# Substitutions in an antibody Fv against a Salmonella regulatory protein

The target, a regulatory protein from Salmonella enterica: MGSKGANKSFDYNLIKILDAVILSGNAAMAAKKLGITPAAVSLALKRLQSYYPEELFSRGKGGLIPTAKAVDIHQNFSQVMKLVDDTFLCNSKKR

The starting Fv: VH: DVQLQQSGAELVRPGASVKLSCKASGYDFKTRRMHWVKQTPVHGLEWIGAIVPPSGRAAYSQKFKGKATKTADKSSSTAYMELRSLTSEDSAVYYCTISSFGENSLGYWGQGTLVTVSS VL: DIVMTQSPKSMSMSVGERVTLSCKASENVDDYLSWYQQKPEQSPKLLIYGASTRFTGVPDRFTGSGSATDFTLTLSSVQAEDLADYYCGQSLDFPLTFGAGTKLELK

Folding the sequences together gives this model.
């Protein structure tokens, strides 16, 4: 069960940030892919973390390692991104 | 002990497809990206792509889009790569390898699968 | 794609000699540079990541250095078991790319 506060809005850009980090493998690569700074990626991950009591990333040798929770969140976010992409591209793509 | 056990050598005809497997053990399969790397004497080491096992989210080198398809089965901790429309250029050793999500250093490698495409 | 250029292509060494291998990236990769060792008929093994951090179990005689575009792997005293091909690879951007390798041979 995620956060449900009525006055706590979710920044949907966090979906793209997590996906880029999970797929690309690090904050620097995610930043490059998204056209933003590594600091902005780090801030976005901190904001994402604030929605969950569980740690999303553990400290490990060589960098951040996603926890099982972060992977589960990413799986759901990937479905959201696919639906958005399908809807956005539907009117502009050839069939 | 992190281990990646790859399927055995393949001898295949041009135009066929082959599906290579990589069974992972010694770590939580869903927490690390799985990569595939091709090795030939002519081109050396070439990255084919990566997959995030739970979601199936994948990235591919442009060279291998349409040639390679990666999938993963969480229940068996096994990643797969299918190579289609094989030609002699596809003859190579293929490795699966893992990195952490915080680094793309390829820390653990399978033993490799030799694919030989001959007419 | 980021092109990785290694030199020399090969070198012959005596046990105990100091060896320096070069790797150059076509664009700034910061410290996202790894070194791999591949012995005959084996898979690659990670030696160095983050330009200078030794991977688990790697002997102290292996030292990585450099940043941005110019990197070196130094073997302070070559051992017989170090006969292998050595590859650098950048880990900053997809596609991940590798150098062509340096073959280390014993005289």
């Amino acid at each position: 069960m995620g956060s449900k506060g009525a006055n706590k809005s979710f920044d949907y850009n966090l979906i793209k940030i997590l996906d880029a980090v999970i797929l690309s493998g690090n904050a620097a690569m995610a930043a490059k892919k998204l056209g933003i700074t590594p600091a902005a990626v780090s801030l976005a991950l901190k904001r994402l973390q604030s929605y969950y009591p569980e740690e999303l990333f553990s400290r490990g040798k060589g960098g951040l390692i996603p926890t099982a929770k972060a992977v589960d969140i990413h799986q759901n976010f990937s479905q959201v991104m696919k639906l958005v992409d399908d809807t956005f591209l539907c009117n502009s793509k050839k069939r | 002990d992190v281990q990646l056990q790859q399927s055995g050598a393949e001898l295949v005809r041009p135009g066929a497809s082959v599906k290579l497997s990589c069974k992972a053990s010694g770590y939580d399969f869903k927490t690390r990206r799985m990569h595939w790397v091709k090795q030939t004497p002519v081109h050396g080491l070439e990255w084919i792509g990566a997959i995030v096992p739970p979601s199936g989210r994948a990235a591919y080198s442009q060279k291998f889009k349409g040639k390679a398809t990666k999938t993963a089965d969480k229940s068996s901790s096994t990643a797969y790569m299918e190579l289609r429309s094989l030609t002699s250029e596809d003859s190579a050793v293929y490795y699966c390898t893992i990195s952490s999500f915080g680094e793309n250093s390829l820390g653990y490698w399978g033993q490799g699968t030799l694919v030989t495409v001959s007419s | 794609d980021i092109v990785m250029t290694q030199s020399p292509k090969s070198m012959s060494m005596s046990v105990g000699e100091r060896v320096t291998l070069s790797c150059k990236a076509s664009e700034n990769v910061d410290d996202y540079l790894s070194w791999y060792q591949q012995k005959p008929e084996q898979s690659p093994k990670l030696l160095i990541y983050g330009a200078s951090t030794r991977f688990t179990g790697v002997p102290d005689r292996f030292t990585g250095s450099g940043s941005a575009t110019d990197f070196t792997l130094t073997l302070s005293s070559v051992q017989a078991e170090d006969l292998a091909d050595y590859y650098c690879g950048q880990s900053l951007d997809f596609p991940l790319t590798f150098g062509a390798g340096t073959k280390l041979e014993l005289k």

Residues are numbered sequentially along each chain. Antibody residues are labelled VH or VL, and unlabelled residues belong to the target. Every structure and every effect on binding described here is predicted by computation, not measured.

The site spans the target's Asp19 to Lys33 and Lys61 to Ser78. VH Val52 rests against Ile22, Leu23 and His74, while VL Phe94 lies on Ser24 and Met29. Salt bridges join VH Lys30 to Asp72, VH Arg57 to Asp19, and VL Glu27 and VL Asp93 to Lys32. Each trial is compared with the template, the best design so far, which at first is the starting Fv.

## Trial 1: VH P54A and VH E103D

VH Pro54, in CDR-H2, touches Val71 and hydrogen bonds through its backbone to Gln75. VH Glu103, in CDR-H3, makes a backbone hydrogen bond with Gly25. Together, the substitutions leave predicted binding about the same, and the template stays.

VH Ala54 keeps the Gln75 bond but gives up Val71, which VH Thr31 now touches. VH Asp103 trades the Gly25 bond for contact with Gly62. Gains and losses may roughly cancel.

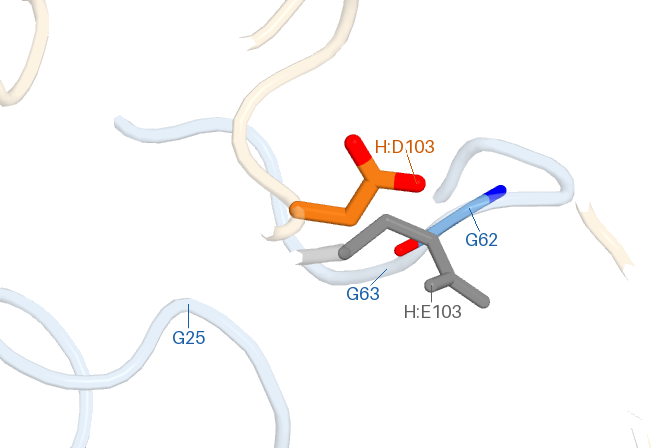
VH E103D near Gly25, Gly62 and Gly63, with the old side chain gray, the new one orange and target residues blue. Throughout, dashed lines are the polar contacts of just the one model drawn; the discussion ignores those that don't recur across predictions.

## Trial 2: VH S100A

VH Ser100, in CDR-H3, has no stable contact with the target. Removing its hydroxyl makes little difference to predicted binding, so the serine is retained.

Alanine does not engage the target either. The salt bridge from VL Glu27 to Lys32 disappears, which suggests that it contributes little.

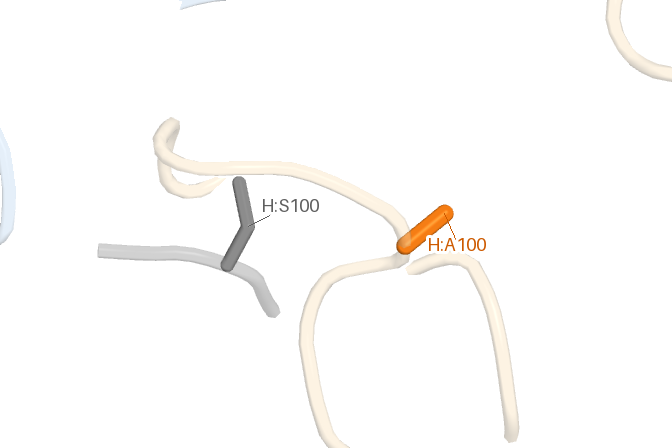
VH S100A, with the old binder laid onto the new pose and no target residue close enough to draw.

## Trial 3: VH G102A

VH Gly102 only grazes Gly25, Asn26 and Leu64. With alanine here, predicted binding is essentially unchanged, and the template stands.

The added methyl meets Ile65 and VH Phe101 reaches Val71, but contacts with Gly25, Ala28 and Lys32 are lost elsewhere. The interface seems to rearrange without net benefit.

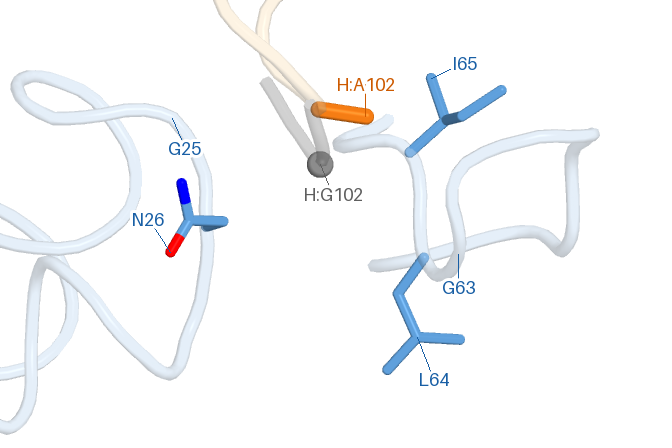
VH G102A beside Gly25, Asn26, Leu64 and Ile65.

## Trial 4: VH R33W

VH Arg33, in CDR-H1, hydrogen bonds to the backbone of Ile22 and lies against Leu23 and Gly25. Tryptophan is predicted to weaken binding and is not kept.

The variant has no reliable modelled pose, so its contacts are unknown. A broad, rigid indole may not fit where a flexible arginine does.

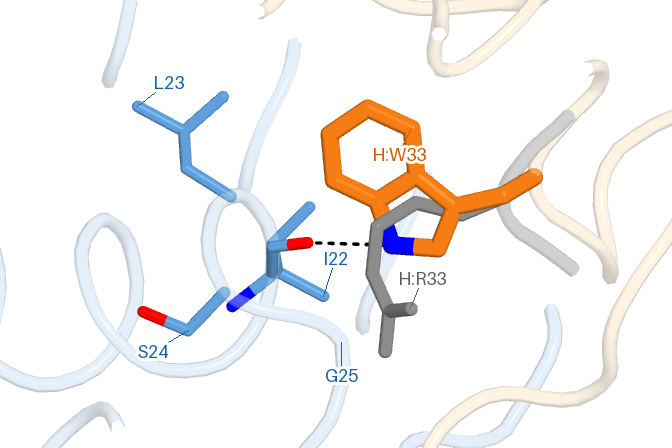
VH R33W near Ile22, Leu23, Ser24 and Gly25.

## Trial 5: VH E103Y

VH Glu103 contacts the target through its backbone bond with Gly25. Tyrosine is predicted to strengthen binding, and this variant becomes the template.

VH Tyr103 lies against Lys61 and Gly62. VH Phe101 gains Gly25 and Ile65, and VH Arg33 moves its hydrogen bond from the backbone of Ile22 to that of Ser24. Glycine leaves the main chain exposed, so an aromatic ring can plausibly cover more of this loop than glutamate or aspartate can.

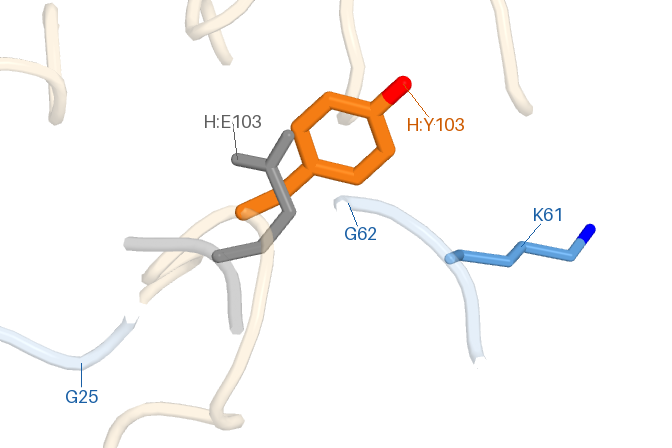
VH E103Y with Gly25, Lys61 and Gly62.

## Trial 6: VH V52I and VH S55K

VH Val52 sits against Ile22, Leu23 and His74, while VH Ser55 lightly brushes His74, Gln75 and Ser78. The pair of substitutions is predicted to weaken binding greatly, and both are discarded.

No dependable pose emerges. Both side chains grow near His74, so crowding is plausible, though neither can be blamed individually.

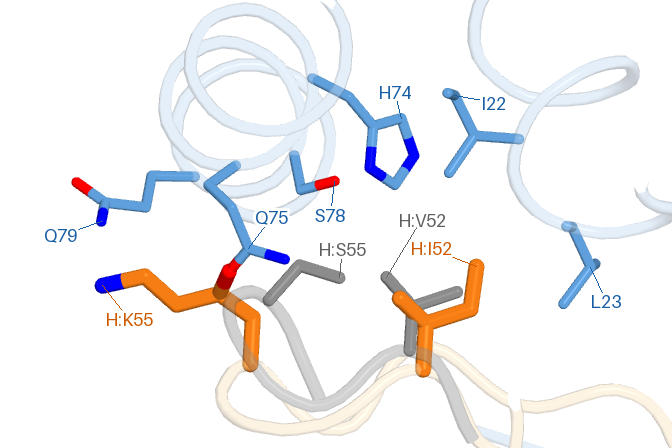
VH V52I and VH S55K near Ile22, Leu23, His74, Gln75 and Ser78.

## Trial 7: VH R33V

VH Arg33 now touches Leu23 and bonds to the backbone of Ser24. Valine leaves predicted binding at about the same level, and arginine remains in the template.

VH Val33 only skims Ile22 and Leu23, and VH Val52 loses His74. The arginine's hydrogen bond thus appears dispensable, and the trouble with tryptophan more likely reflects bulk.

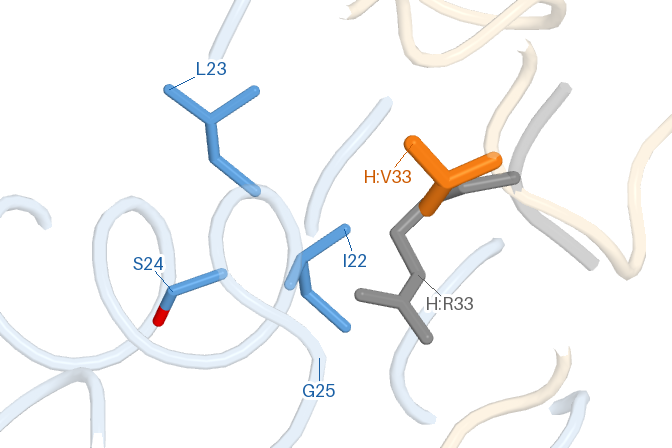
VH R33V beside Ile22, Leu23, Ser24 and Gly25.

## Trial 8: VH N104R and VL E27Y

VH Asn104 bonds to the backbone of Ser24 and touches Gly25. VL Glu27, in CDR-L1, makes only marginal contact with Lys32 in this template. Predicted binding weakens sharply with the two substitutions, and neither is adopted.

The complex cannot be modelled with confidence. Arginine may be too long to replace the short amide, and the pair adds net positive charge toward a lysine-bearing surface, but the causes cannot be separated.

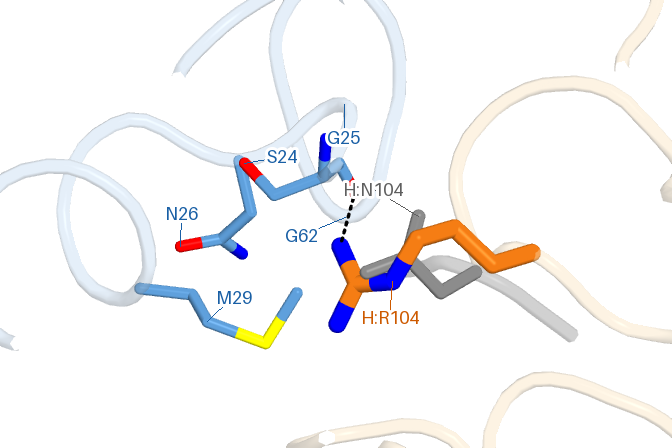
VH N104R near Ser24, Gly25, Asn26 and Met29.

## Trial 9: VH Y103F and VL L96F

VH Tyr103 covers Lys61 and Gly62, and VL Leu96, in CDR-L3, scarcely reaches Met29. Phenylalanine at both positions is predicted to weaken binding severely, so the template is unchanged.

There is no trustworthy pose to inspect. The missing hydroxyl could matter, or the larger VL residue could disturb the region where VH and VL meet.

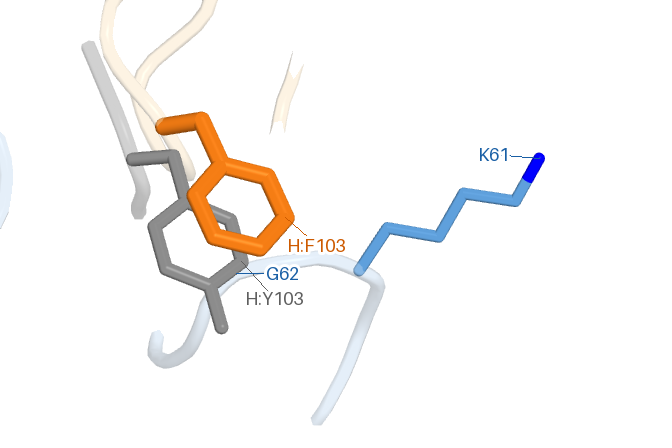
VH Y103F beside Lys61 and Gly62.

## Trial 10: VH T31I and VH P54G

VH Thr31, in CDR-H1, makes glancing contact with Ala68. VH Pro54 touches Val71 and Gln75, with a backbone bond to the latter. The combination is predicted to strengthen binding, and both substitutions enter the template.

VH Ile31 rests on Val71, a suitably nonpolar partner, while VH Gly54 keeps only faint contact. VH Ser55 now touches and hydrogen bonds to His74, and VH Gly102 shifts its backbone bond from Gly25 to Gly62. Removing proline may let CDR-H2 settle against the helix, although neither substitution is tested alone.

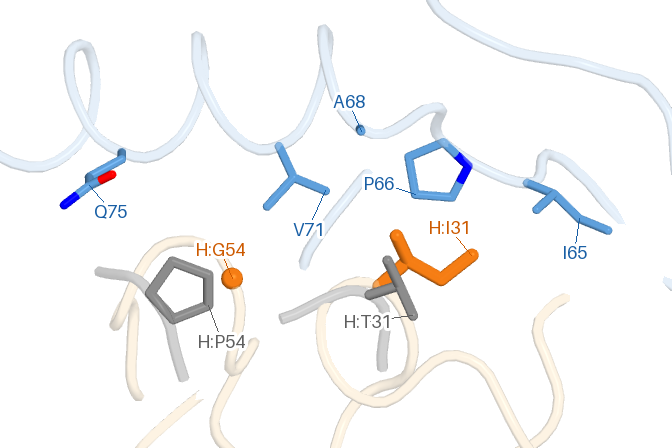
VH T31I and VH P54G with Pro66, Ala68, Val71 and Gln75.

## Trial 11: VH S55H

VH Ser55 hydrogen bonds to His74 and fits against His74 and Gln75. Histidine is predicted to weaken binding greatly and is set aside.

VH His55 preserves these contacts and adds Val71, so its own contacts do not explain the loss. However, VH Val52 leaves His74 and VL Leu92 leaves Lys32, hinting that the ring displaces the antibody.

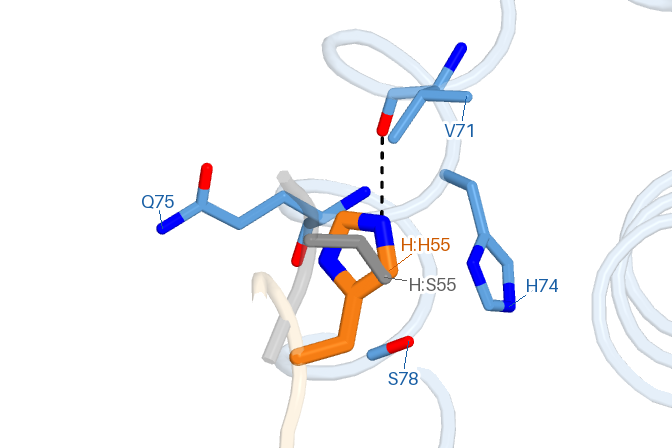
VH S55H with Val71, His74, Gln75 and Ser78.

## Trial 12: VH S55Q and VL F94L

VH Ser55 again starts against His74 and Gln75, while VL Phe94, in CDR-L3, covers Leu23 and Met29. A large weakening of binding is predicted for the pair, and the template stays.

The pose is too uncertain to interpret. Glutamine may crowd the helix, leucine may cover the hydrophobic patch less well, or both.

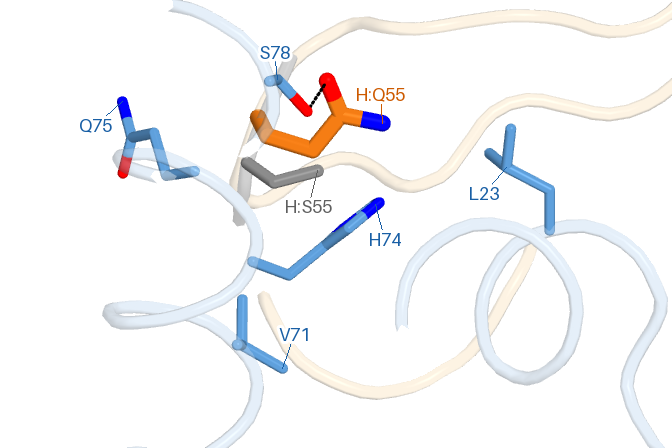
VH S55Q near Val71, His74, Gln75 and Ser78.

## Trial 13: VH S55L

Leucine alone replaces VH Ser55, removing the hydroxyl next to His74 and Gln75. This is predicted to weaken binding drastically, and serine is kept.

No credible pose results. Lysine, histidine, glutamine and leucine differ in chemistry, but all are larger than serine and all occur in much poorer variants. Limited space is the simplest inference, with histidine and leucine, each tested alone, giving the clearest evidence.

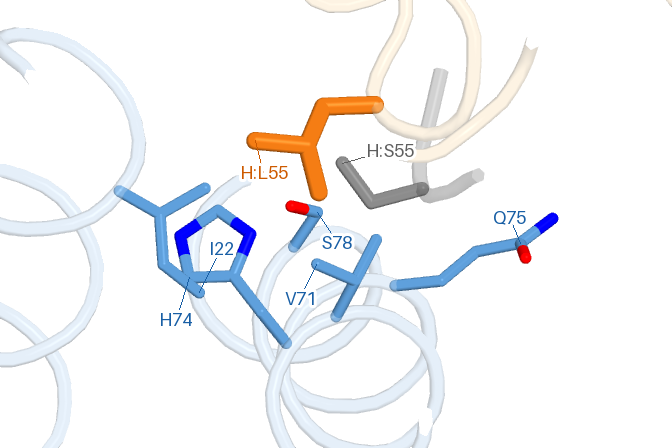
VH S55L near Ile22, Val71, His74, Gln75 and Ser78.

## Trial 14: VH F101Y and VL F55H

VH Phe101, in CDR-H3, lies on Ile65 and Pro66. VL Phe55, in CDR-L2, has no lasting target contact. These substitutions are predicted to strengthen binding, and both are carried forward.

VH Tyr101 keeps Ile65 and Pro66 and adds Ile22 and Gly25, spanning both segments of the site. The backbone bond of VH Gly102 returns to Gly25, and VH Ile31 moves from Val71 to Ala68. The tyrosine's longer reach is a plausible explanation, but VL His55, though still off the target, could contribute indirectly.

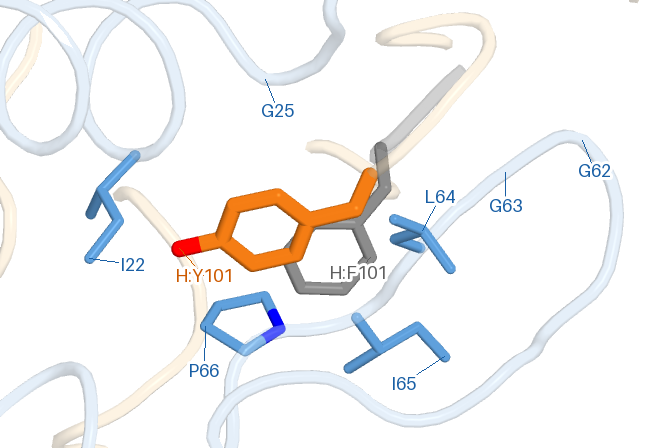
VH F101Y among Ile22, Gly25, Ile65 and Pro66.

## Trial 15: VH G107A

VH Gly107, late in CDR-H3, does not engage the target. Alanine has no appreciable effect on predicted binding and is not adopted.

It likewise makes no steady contact, and the methyl seems simply to be tolerated.

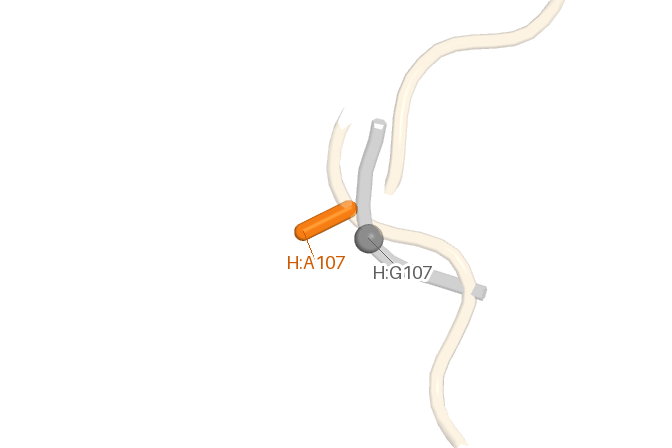
VH G107A, with no target residue close enough to draw.

## Trial 16: VH V52F

VH Val52 nestles against Ile22, Leu23 and His74. Phenylalanine is predicted to weaken binding by a wide margin, so valine stays.

VH Phe52 keeps Ile22 but exchanges Leu23 and His74 for Pro66 and Val71, and VH Ala59 also loses Leu23. The ring probably cannot fit the valine's space and shifts CDR-H2. The result with isoleucine in trial 6 is consistent with a tight fit, though it does not establish one.

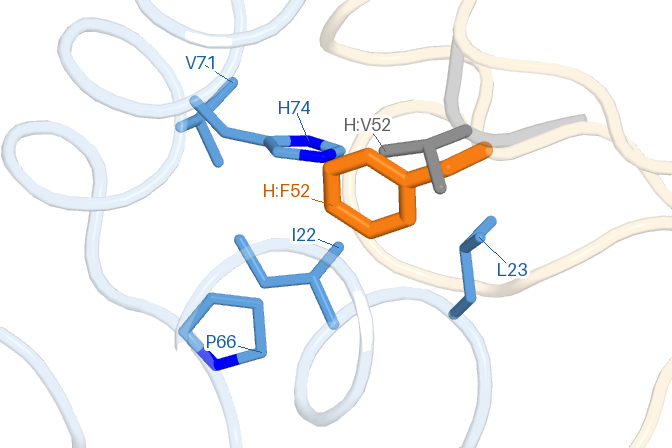
VH V52F with Ile22, Leu23, Pro66, Val71 and His74.

## Trial 17: VH R32Y

VH Arg32, in CDR-H1, has no persistent target contact. Tyrosine is predicted to strengthen binding, and the variant becomes the template.

VH Tyr32 only brushes Ile65, while neighboring VH Arg33 gains a hydrogen bond to the backbone of Leu23. The benefit may be indirect, coming from a better-positioned loop or the removal of a positive charge.

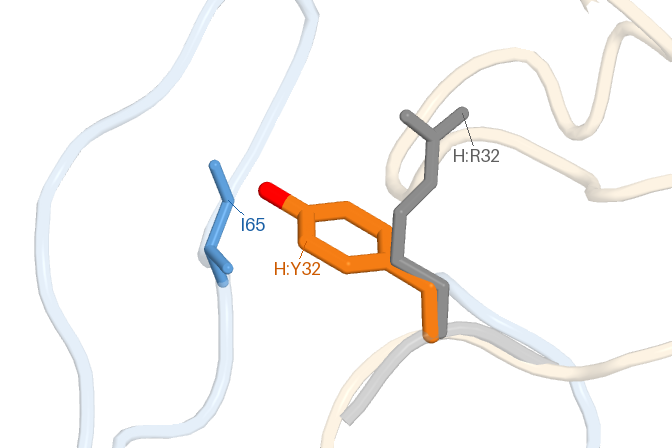
VH R32Y beside Ile65.

## The resulting design

The best design overall: VH: DVQLQQSGAELVRPGASVKLSCKASGYDFKIYRMHWVKQTPVHGLEWIGAIVPGSGRAAYSQKFKGKATKTADKSSSTAYMELRSLTSEDSAVYYCTISSYGYNSLGYWGQGTLVTVSS VL: DIVMTQSPKSMSMSVGERVTLSCKASENVDDYLSWYQQKPEQSPKLLIYGASTRHTGVPDRFTGSGSATDFTLTLSSVQAEDLADYYCGQSLDFPLTFGAGTKLELK

It carries VH T31I, R32Y, P54G, F101Y and E103Y, together with VL F55H. It is predicted to bind far more strongly than the starting Fv, and its interface is modelled with confidence.

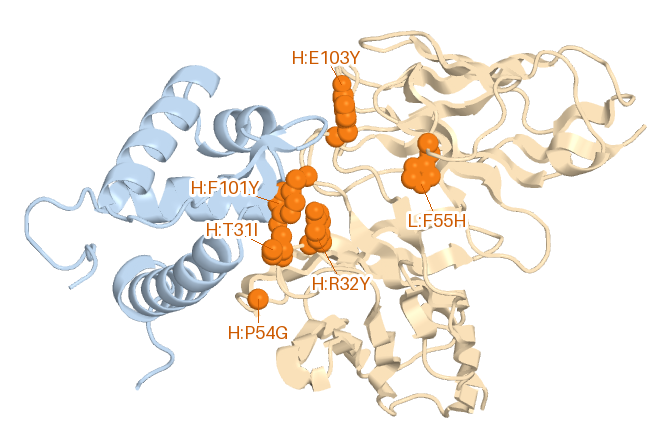
The whole final complex, with the target pale blue, the binder pale orange and side chains that differ from the start as orange spheres.

## What this target wants from a binder

The predictions favor compact side chains in CDR-H2: valine at VH 52 against Ile22, Leu23 and His74, and serine at VH 55 bonding to His74. Glycine at VH 54 is favored in combination with isoleucine at VH 31, which finally rests on Pro66, Thr67 and Ala68.

In CDR-H3 they favor aromatic rings, with VH Tyr103 over Gly62 and VH Tyr101, introduced alongside VL His55, reaching from Ile22 to Pro66. Tyrosine also suits VH 32, despite little direct contact.

The modelled interface further rests on VL Phe94 over Leu23, Ser24 and Met29, and on hydrogen bonds from VH Arg33, VH Gly102 and VH Asn104 to the stretch from Leu23 to Asn26, although valine is tolerated at VH 33. Salt bridges to Asp19, Asp72 and Lys32 persist, but their value is not tested in isolation.

The predictions argue against bulky rings at VH 33 and VH 52 and against enlarging VH Ser55. Substitutions at VH 104, VL 27, VL 94 and VL 96, and VH Y103F, call for caution, though each fares poorly only as part of a pair.